# Mutational analysis of a minibinder against MW2476

The target is the putative acetyltransferase MW2476 from Staphylococcus aureus: MTEKEKMLAEKWYDANFDQYLINERARAKDICFELNHTRPSATNKRKELIDQLFQTTTDNVSISIPFDTDYGWNVKLGKNVYVNTNCYFMDGGQITIGDNVFIGPNCGFYTATHPLNFHHRNEGFEKAGPIHIGSNTWFGGHVAVLPGVTIGEGSVIGAGSVVTKDIPPHSLAVGNPCKVVRKIDNDLPSETLNDETIK

The starting design is a 63-residue helical minibinder: MTERERRAKALREKFPKLNVEELMAEINEAADEVEAITSPKKKQQWQDTAELALEYFERKLFQ

Structure prediction before any mutation:
Amino acid sequence: MTEKEKMLAEKWYDANFDQYLINERARAKDICFELNHTRPSATNKRKELIDQLFQTTTDNVSISIPFDTDYGWNVKLGKNVYVNTNCYFMDGGQITIGDNVFIGPNCGFYTATHPLNFHHRNEGFEKAGPIHIGSNTWFGGHVAVLPGVTIGEGSVIGAGSVVTKDIPPHSLAVGNPCKVVRKIDNDLPSETLNDETIK
Amino acid sequence: MTERERRAKALREKFPKLNVEELMAEINEAADEVEAITSPKKKQQWQDTAELALEYFERKLFQ
Repeated sequence: MTEKEKMLAEKWYDANFDQYLINERARAKDICFELNHTRPSATNKRKELIDQLFQTTTDNVSISIPFDTDYGWNVKLGKNVYVNTNCYFMDGGQITIGDNVFIGPNCGFYTATHPLNFHHRNEGFEKAGPIHIGSNTWFGGHVAVLPGVTIGEGSVIGAGSVVTKDIPPHSLAVGNPCKVVRKIDNDLPSETLNDETIK
Repeated sequence: MTERERRAKALREKFPKLNVEELMAEINEAADEVEAITSPKKKQQWQDTAELALEYFERKLFQ
């Protein structure tokens, strides 16, 4: 198996010394560099760079800079995805994001880990667990999502949380470690939101 | 004023005085209590606490 095949199969792989993976990260980082030095008002150029980075035609995807990712092609995005400033998609494992997702500033999605044994770690070994983000989710700022986590649709992750395990759908989850504190009623609202609506 | 409203008012007087570290501690304690408590009324009190503490934490974090 190639190191890329091992990575995608969630096996231990050589991320640091495999030339193919080195080149793929360099490609993604060069595109991130260009994106991060492109004026926000240059909407056509930014769209081109975003599509190039993720190697697909994105549908209403907005990314505030700076933005960073390891490969780009291992991120799968739905439509209407909004990524606020200073986010990192560590996509050694696949990151799948559904439709209508709001990601607050300073969030990280961390798919990869190293061996605890430093001899193995120094040989360049990593293992990646994929992250899945359901549709209609919202992440407050400064959220860390750890390897292999699934966040169910309609859920909200409170700012400052460290998500160490799966979050069920339609749930408000907060804290470090992140825990569900309430179900969210995602039925169609009977009234328009205003200042008189009790939260 | 209901008991729930009185409790919320007290928290809204307390939380602005806390820093981000103290607010995260409030969030974590409330989440722990929600997980542990079976009484619907007591669970609701901690759910309210978690949501209010999160609101003030976000204000402090993003000032």

The site spans strands and loops of the target. Binder helices 2 and 3 cover a nonpolar surface formed by target Leu172, Val174, Val181 and Gly158 to Gly160. Target Lys179 and Arg182 offer salt bridges, while Pro105 and His142 meet the end of binder helix 3. All structures and binding effects described here are computed predictions, not measurements.

(1) Val34Ile/Leu52Ile alters a helix 2 valine resting on target Val181 and a helix 3 leucine with no stable target contact. The mutant looks like a step backward in predicted binding and is dropped. Ile34 still meets Val181, and binder Glu5 and Glu51 gain contacts with target Ile198 and Lys199, respectively. These contacts do not explain the decline.

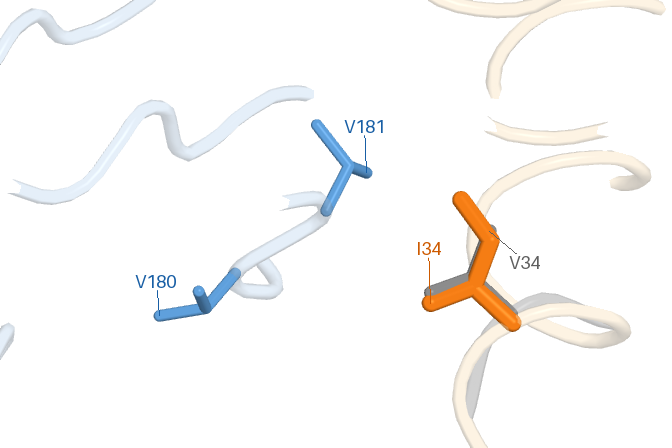
Val34Ile beside target Val180 and Val181, with the old side chain gray, the new one orange and target residues blue. The close-ups each come from a single predicted structure, whose polar contacts are dashed; the text follows the consensus of the predictions, so the two can differ.

(2) Phe57Tyr adds a hydroxyl to a helix 3 ring lying against target Ala159 and Gly160. The predicted binding verdict is favorable, and this variant becomes the parent sequence. Tyr57 keeps the same partners with no new hydrogen bond apparent, so the hydroxyl may simply suit a partly exposed position.

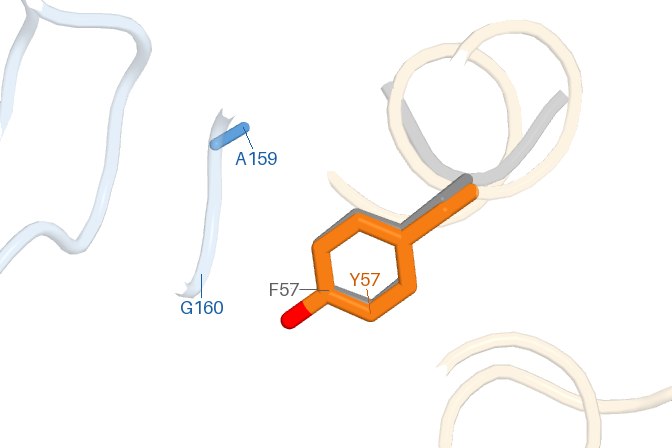
Phe57Tyr with target Ala159 and Gly160.

(3) Met24Leu/Glu58Ile replaces a helix 2 methionine on target Gly160 and Gly175 and a helix 3 glutamate on target Ala159. After these mutations, predicted affinity is far lower, and the parent sequence stands. The binder can no longer be placed reliably. Branched leucine may follow the glycine surface less well than flexible methionine, although Ile58 could equally be responsible.

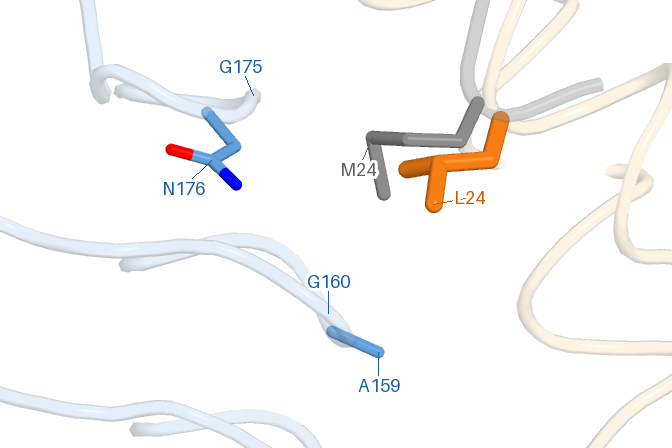
Met24Leu with target Ala159, Gly160, Gly175 and Asn176.

(4) Asp32Gly removes a helix 2 side chain that forms a salt bridge with target Lys179. This form is predicted to grip the target about as tightly and is not adopted. Gly32 only grazes the lysine, and packing shifts elsewhere. The bridge seems dispensable, perhaps because binder Glu35 also pairs with Lys179.

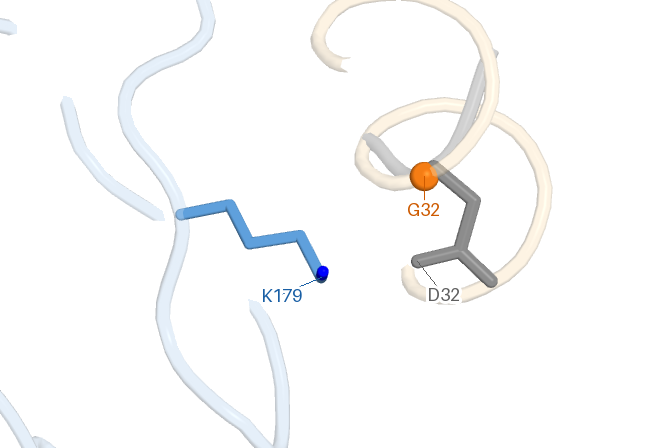
Asp32Gly with target Lys179.

(5) Met24His/Gln47Asp/Leu61Thr changes the methionine on the target glycines and two helix 3 residues. Gln47 hydrogen-bonds to the target Val181 backbone and touches Arg182, while Leu61 meets target His142. The mutant looks like a large step backward in the model and is discarded. No dependable binding geometry emerges. Shorter side chains at 47 and 61 may fall short of their partners, but the three effects cannot be separated.

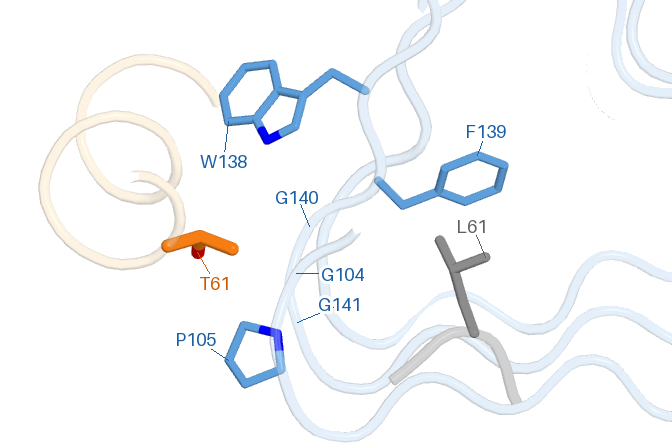
Leu61Thr near target Pro105, Trp138 and Phe139, with the parent superimposed on the variant.

(6) Val34Tyr/Gln47Trp puts aromatic rings at two binder positions that contact target Val181. The computed verdict is strongly unfavorable, leaving the parent sequence unchanged. The bound arrangement becomes uncertain, plausibly because one or both rings crowd the target strand. Tryptophan also lacks the amide of Gln47.

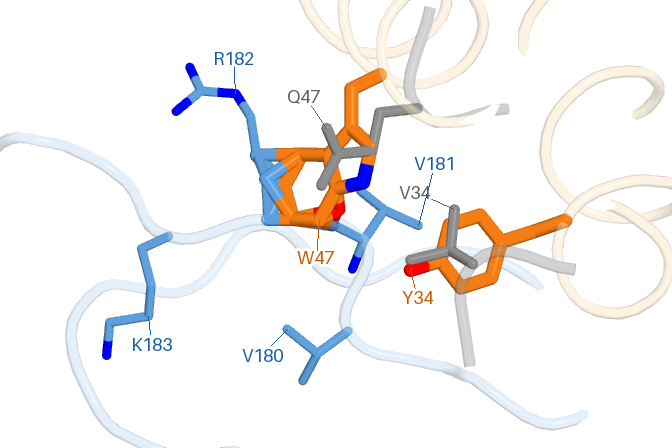
Val34Tyr/Gln47Trp with target Val180 to Lys183.

(7) Ala31Tyr enlarges a helix 2 alanine that sits against target Lys179. After this mutation, expected affinity is much lower, and the variant is set aside. This change alone leaves the binder without a well-defined placement, suggesting too little room for a ring.

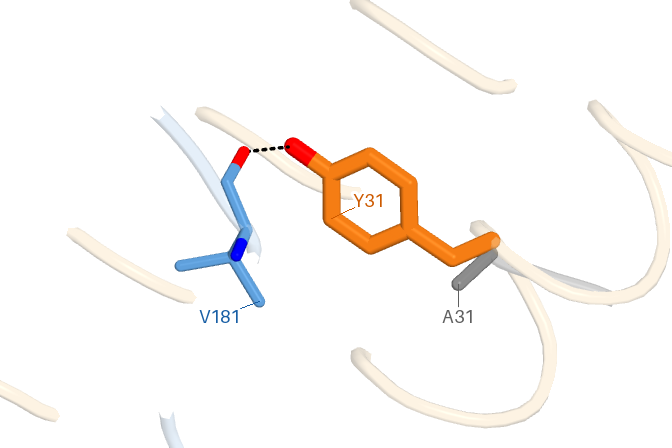
Ala31Tyr near target Val181, with the parent superimposed on the variant.

(8) Lys9Leu/Leu54Asn/Glu58Thr alters a helix 1 lysine outside the interface, a helix 3 leucine on target Gly158 and Ala159, and the glutamate on Ala159. This form is predicted to grip slightly more tightly and becomes the parent sequence. Asn54 touches target Gly158 and Val174 and hydrogen-bonds to the Ala159 backbone. Thr58 stays on Ala159, Leu9 makes no lasting contact, and binder Glu51 loses packing against target Arg182 but keeps its salt bridge. The new hydrogen bond may help, though no variant isolates it.

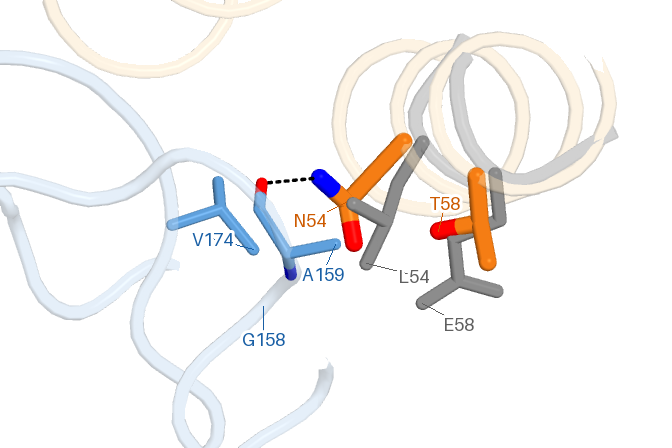
Leu54Asn/Glu58Thr with target Gly158, Ala159 and Val174.

(9) Glu5Asn/Glu35Trp/Asn54Met replaces a noncontacting helix 1 glutamate, a helix 2 glutamate paired with target Lys179, and the asparagine bonded to target Ala159. The mutant looks like a major setback for predicted binding and is rejected. Its contacts cannot be assigned with confidence. Tryptophan cannot keep the salt bridge, nor methionine the amide hydrogen bond, and their bulk may add to the cost.

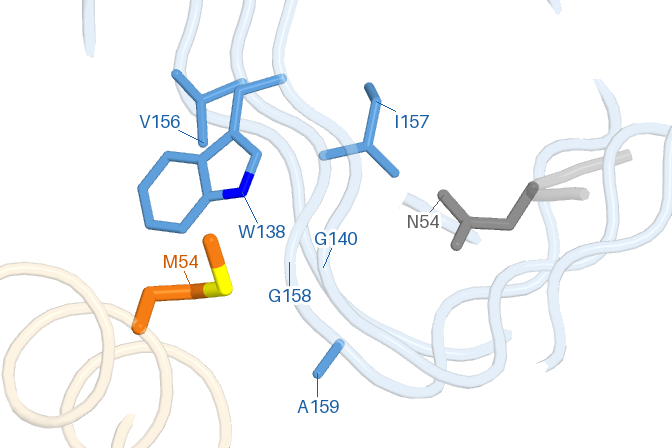
Asn54Met near target Trp138, Gly158 and Ala159, with the parent superimposed on the variant.

(10) Asn28Pro/Glu51Trp changes a helix 2 asparagine hydrogen-bonded to the target Asn176 backbone and a helix 3 glutamate that touches target Leu172 and pairs with Arg182. The predicted verdict is sharply unfavorable, and the parent sequence is retained. No trustworthy complex results. Proline probably distorts the helix and tryptophan removes a complementary charge, so either could be responsible.

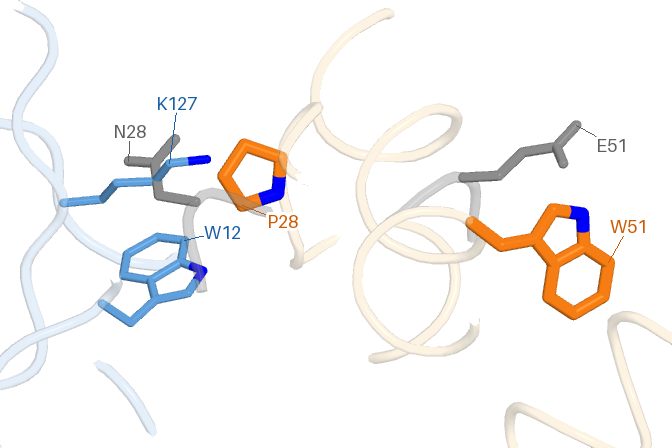
Asn28Pro/Glu51Trp with target Trp12 and Lys127, with the parent superimposed on the variant.

(11) Ala31Val adds two methyl groups to the residue facing target Lys179. After this mutation, modelled affinity is slightly higher, and Val31 is carried forward. It keeps the lysine contact, while binder Gln47 gains packing against target Val181 and binder Val34 largely loses it. Position 31 apparently has room for modest growth, though not for tyrosine.

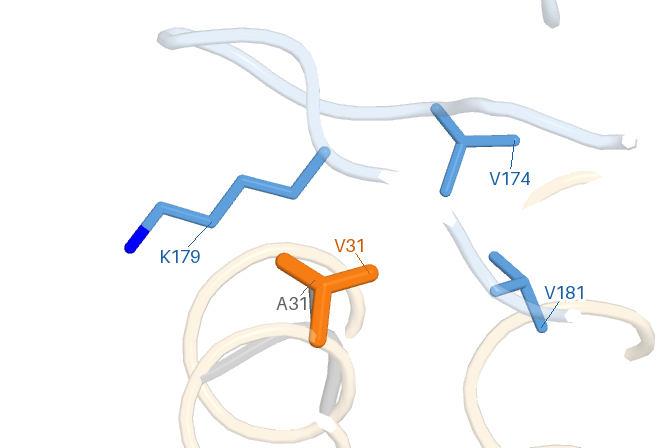
Ala31Val with target Val174, Lys179 and Val181.

(12) Val34Ile/Ile37Val lengthens the valine that now only brushes target Val180 and Val181, and trims a loop residue outside the interface. This form is expected to grip more tightly and becomes the parent sequence. Ile34 restores packing against Val181, whereas Val37 has no regular target partner. The contrast with variant 1 may reflect a gap opened by Val31, or an earlier penalty from Leu52Ile.

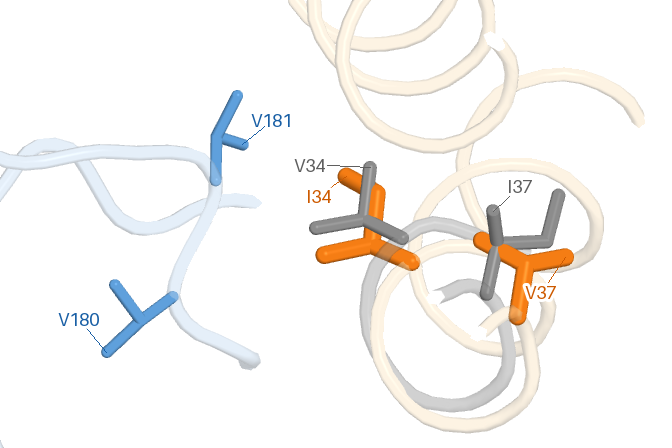
Val34Ile/Ile37Val with target Val180 and Val181.

(13) Ile34Lys puts a charge on the side chain covering target Val181. The mutant looks like a large step backward in computed binding and is dropped. Lys34 still touches Val181 and adds a hydrogen bond to the target Val180 backbone. However, binder Glu35 loses its packing and salt bridge with target Lys179, and binder Gln47 its backbone hydrogen bond. One new bond seemingly cannot offset this disruption.

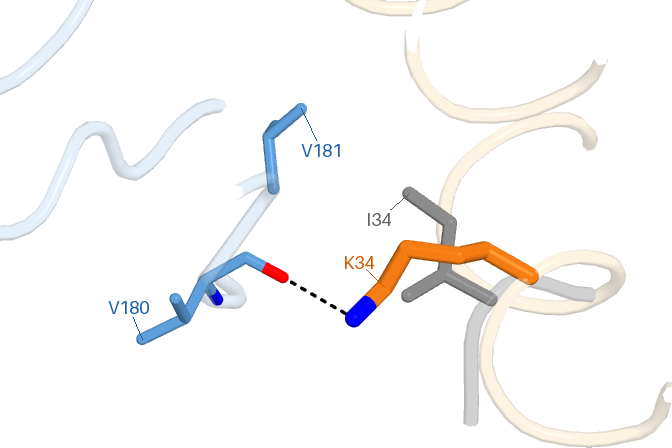
Ile34Lys with target Val180 and Val181.

(14) Val20Leu/Glu29Tyr changes two helix 2 residues with no persistent target contact. The predicted verdict is mildly favorable, and both mutations are kept. Neither new residue engages the target, so the contacts leave this gain unexplained.

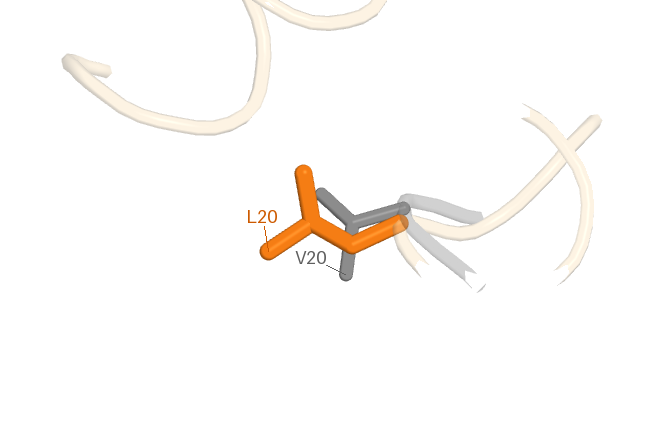
Val20Leu, with no target residue close enough to draw.

(15) Met24Leu/Asn28Leu/Phe62Met replaces the methionine on the target glycines, the asparagine bonded to target Asn176, and a helix 3 ring on target Pro105 and His142. After these mutations, predicted affinity is far lower, and the parent sequence stands. The binding mode is unresolved. Leu28 cannot form the amide hydrogen bond, and packing at 24 or 62 may also suffer.

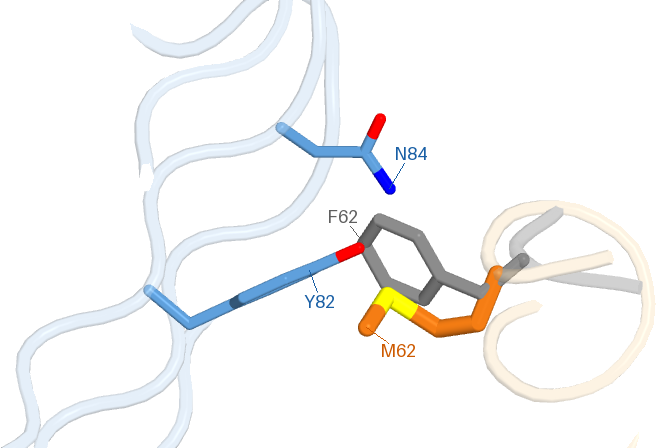
Phe62Met near target Tyr82 and Asn84, with the parent superimposed on the variant.

(16) Ile34Val/Phe62Leu shrinks the side chains on target Val181 and on target Pro105 and His142. This form is predicted to grip less tightly and is not kept. Val34 scarcely reaches Val181, and Leu62 only skims Pro105. The lost nonpolar packing probably outweighs new contacts from binder Gln47 to target Arg182 and from binder Glu51 to target Lys199.

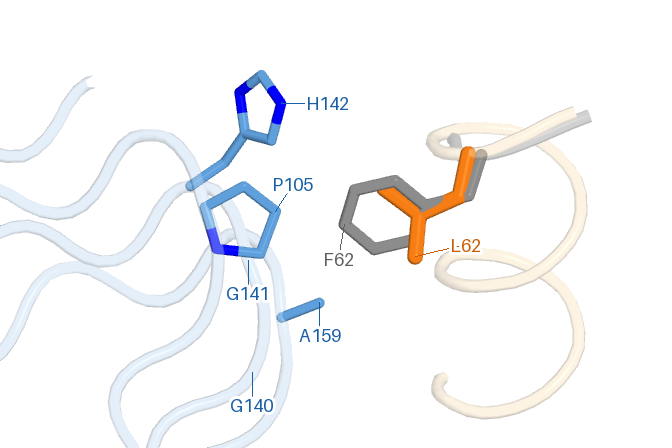
Phe62Leu with target Pro105, Gly141 and His142.

The best design is variant 14, which has a confidently modelled interface and is predicted to bind far better than the start. It carries Lys9Leu/Val20Leu/Glu29Tyr/Ala31Val/Val34Ile/Ile37Val/Leu54Asn/Phe57Tyr/Glu58Thr.

Final sequence: MTERERRALALREKFPKLNLEELMAEINYAVDEIEAVTSPKKKQQWQDTAELANEYYTRKLFQ

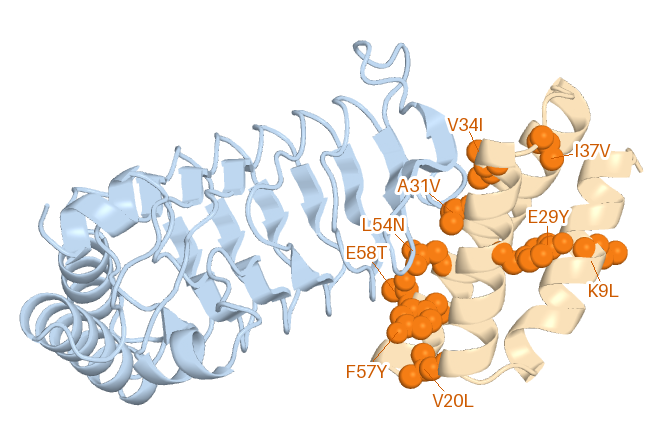
The final complex, with the target pale blue, the binder pale orange and side chains that differ from the start as orange spheres.

The predictions favor closely fitted side chains along the target strands. Single mutations support binder Tyr57 over target Ala159 and Gly160 and, more modestly, binder Val31 against target Lys179. Combined mutations suggest an isoleucine at 34 for target Val181, an aromatic ring at 62 for target Pro105 and His142, and a flexible methionine at 24 for the target glycines. Binder Ile27, Ala50, Thr58 and Leu61 complete the packing.

The favored design also directs the amides of binder Asn28, Gln47 and Asn54 at the target backbone, and pairs binder Glu35 and Glu51 with target Lys179 and Arg182, while binder Asp32 appears optional. The predictions argue against tyrosine at 31 and lysine at 34. Less certainly, they disfavor proline at 28, large aromatics at 34, 35, 47 or 51, and smaller side chains at 34 and 62 together.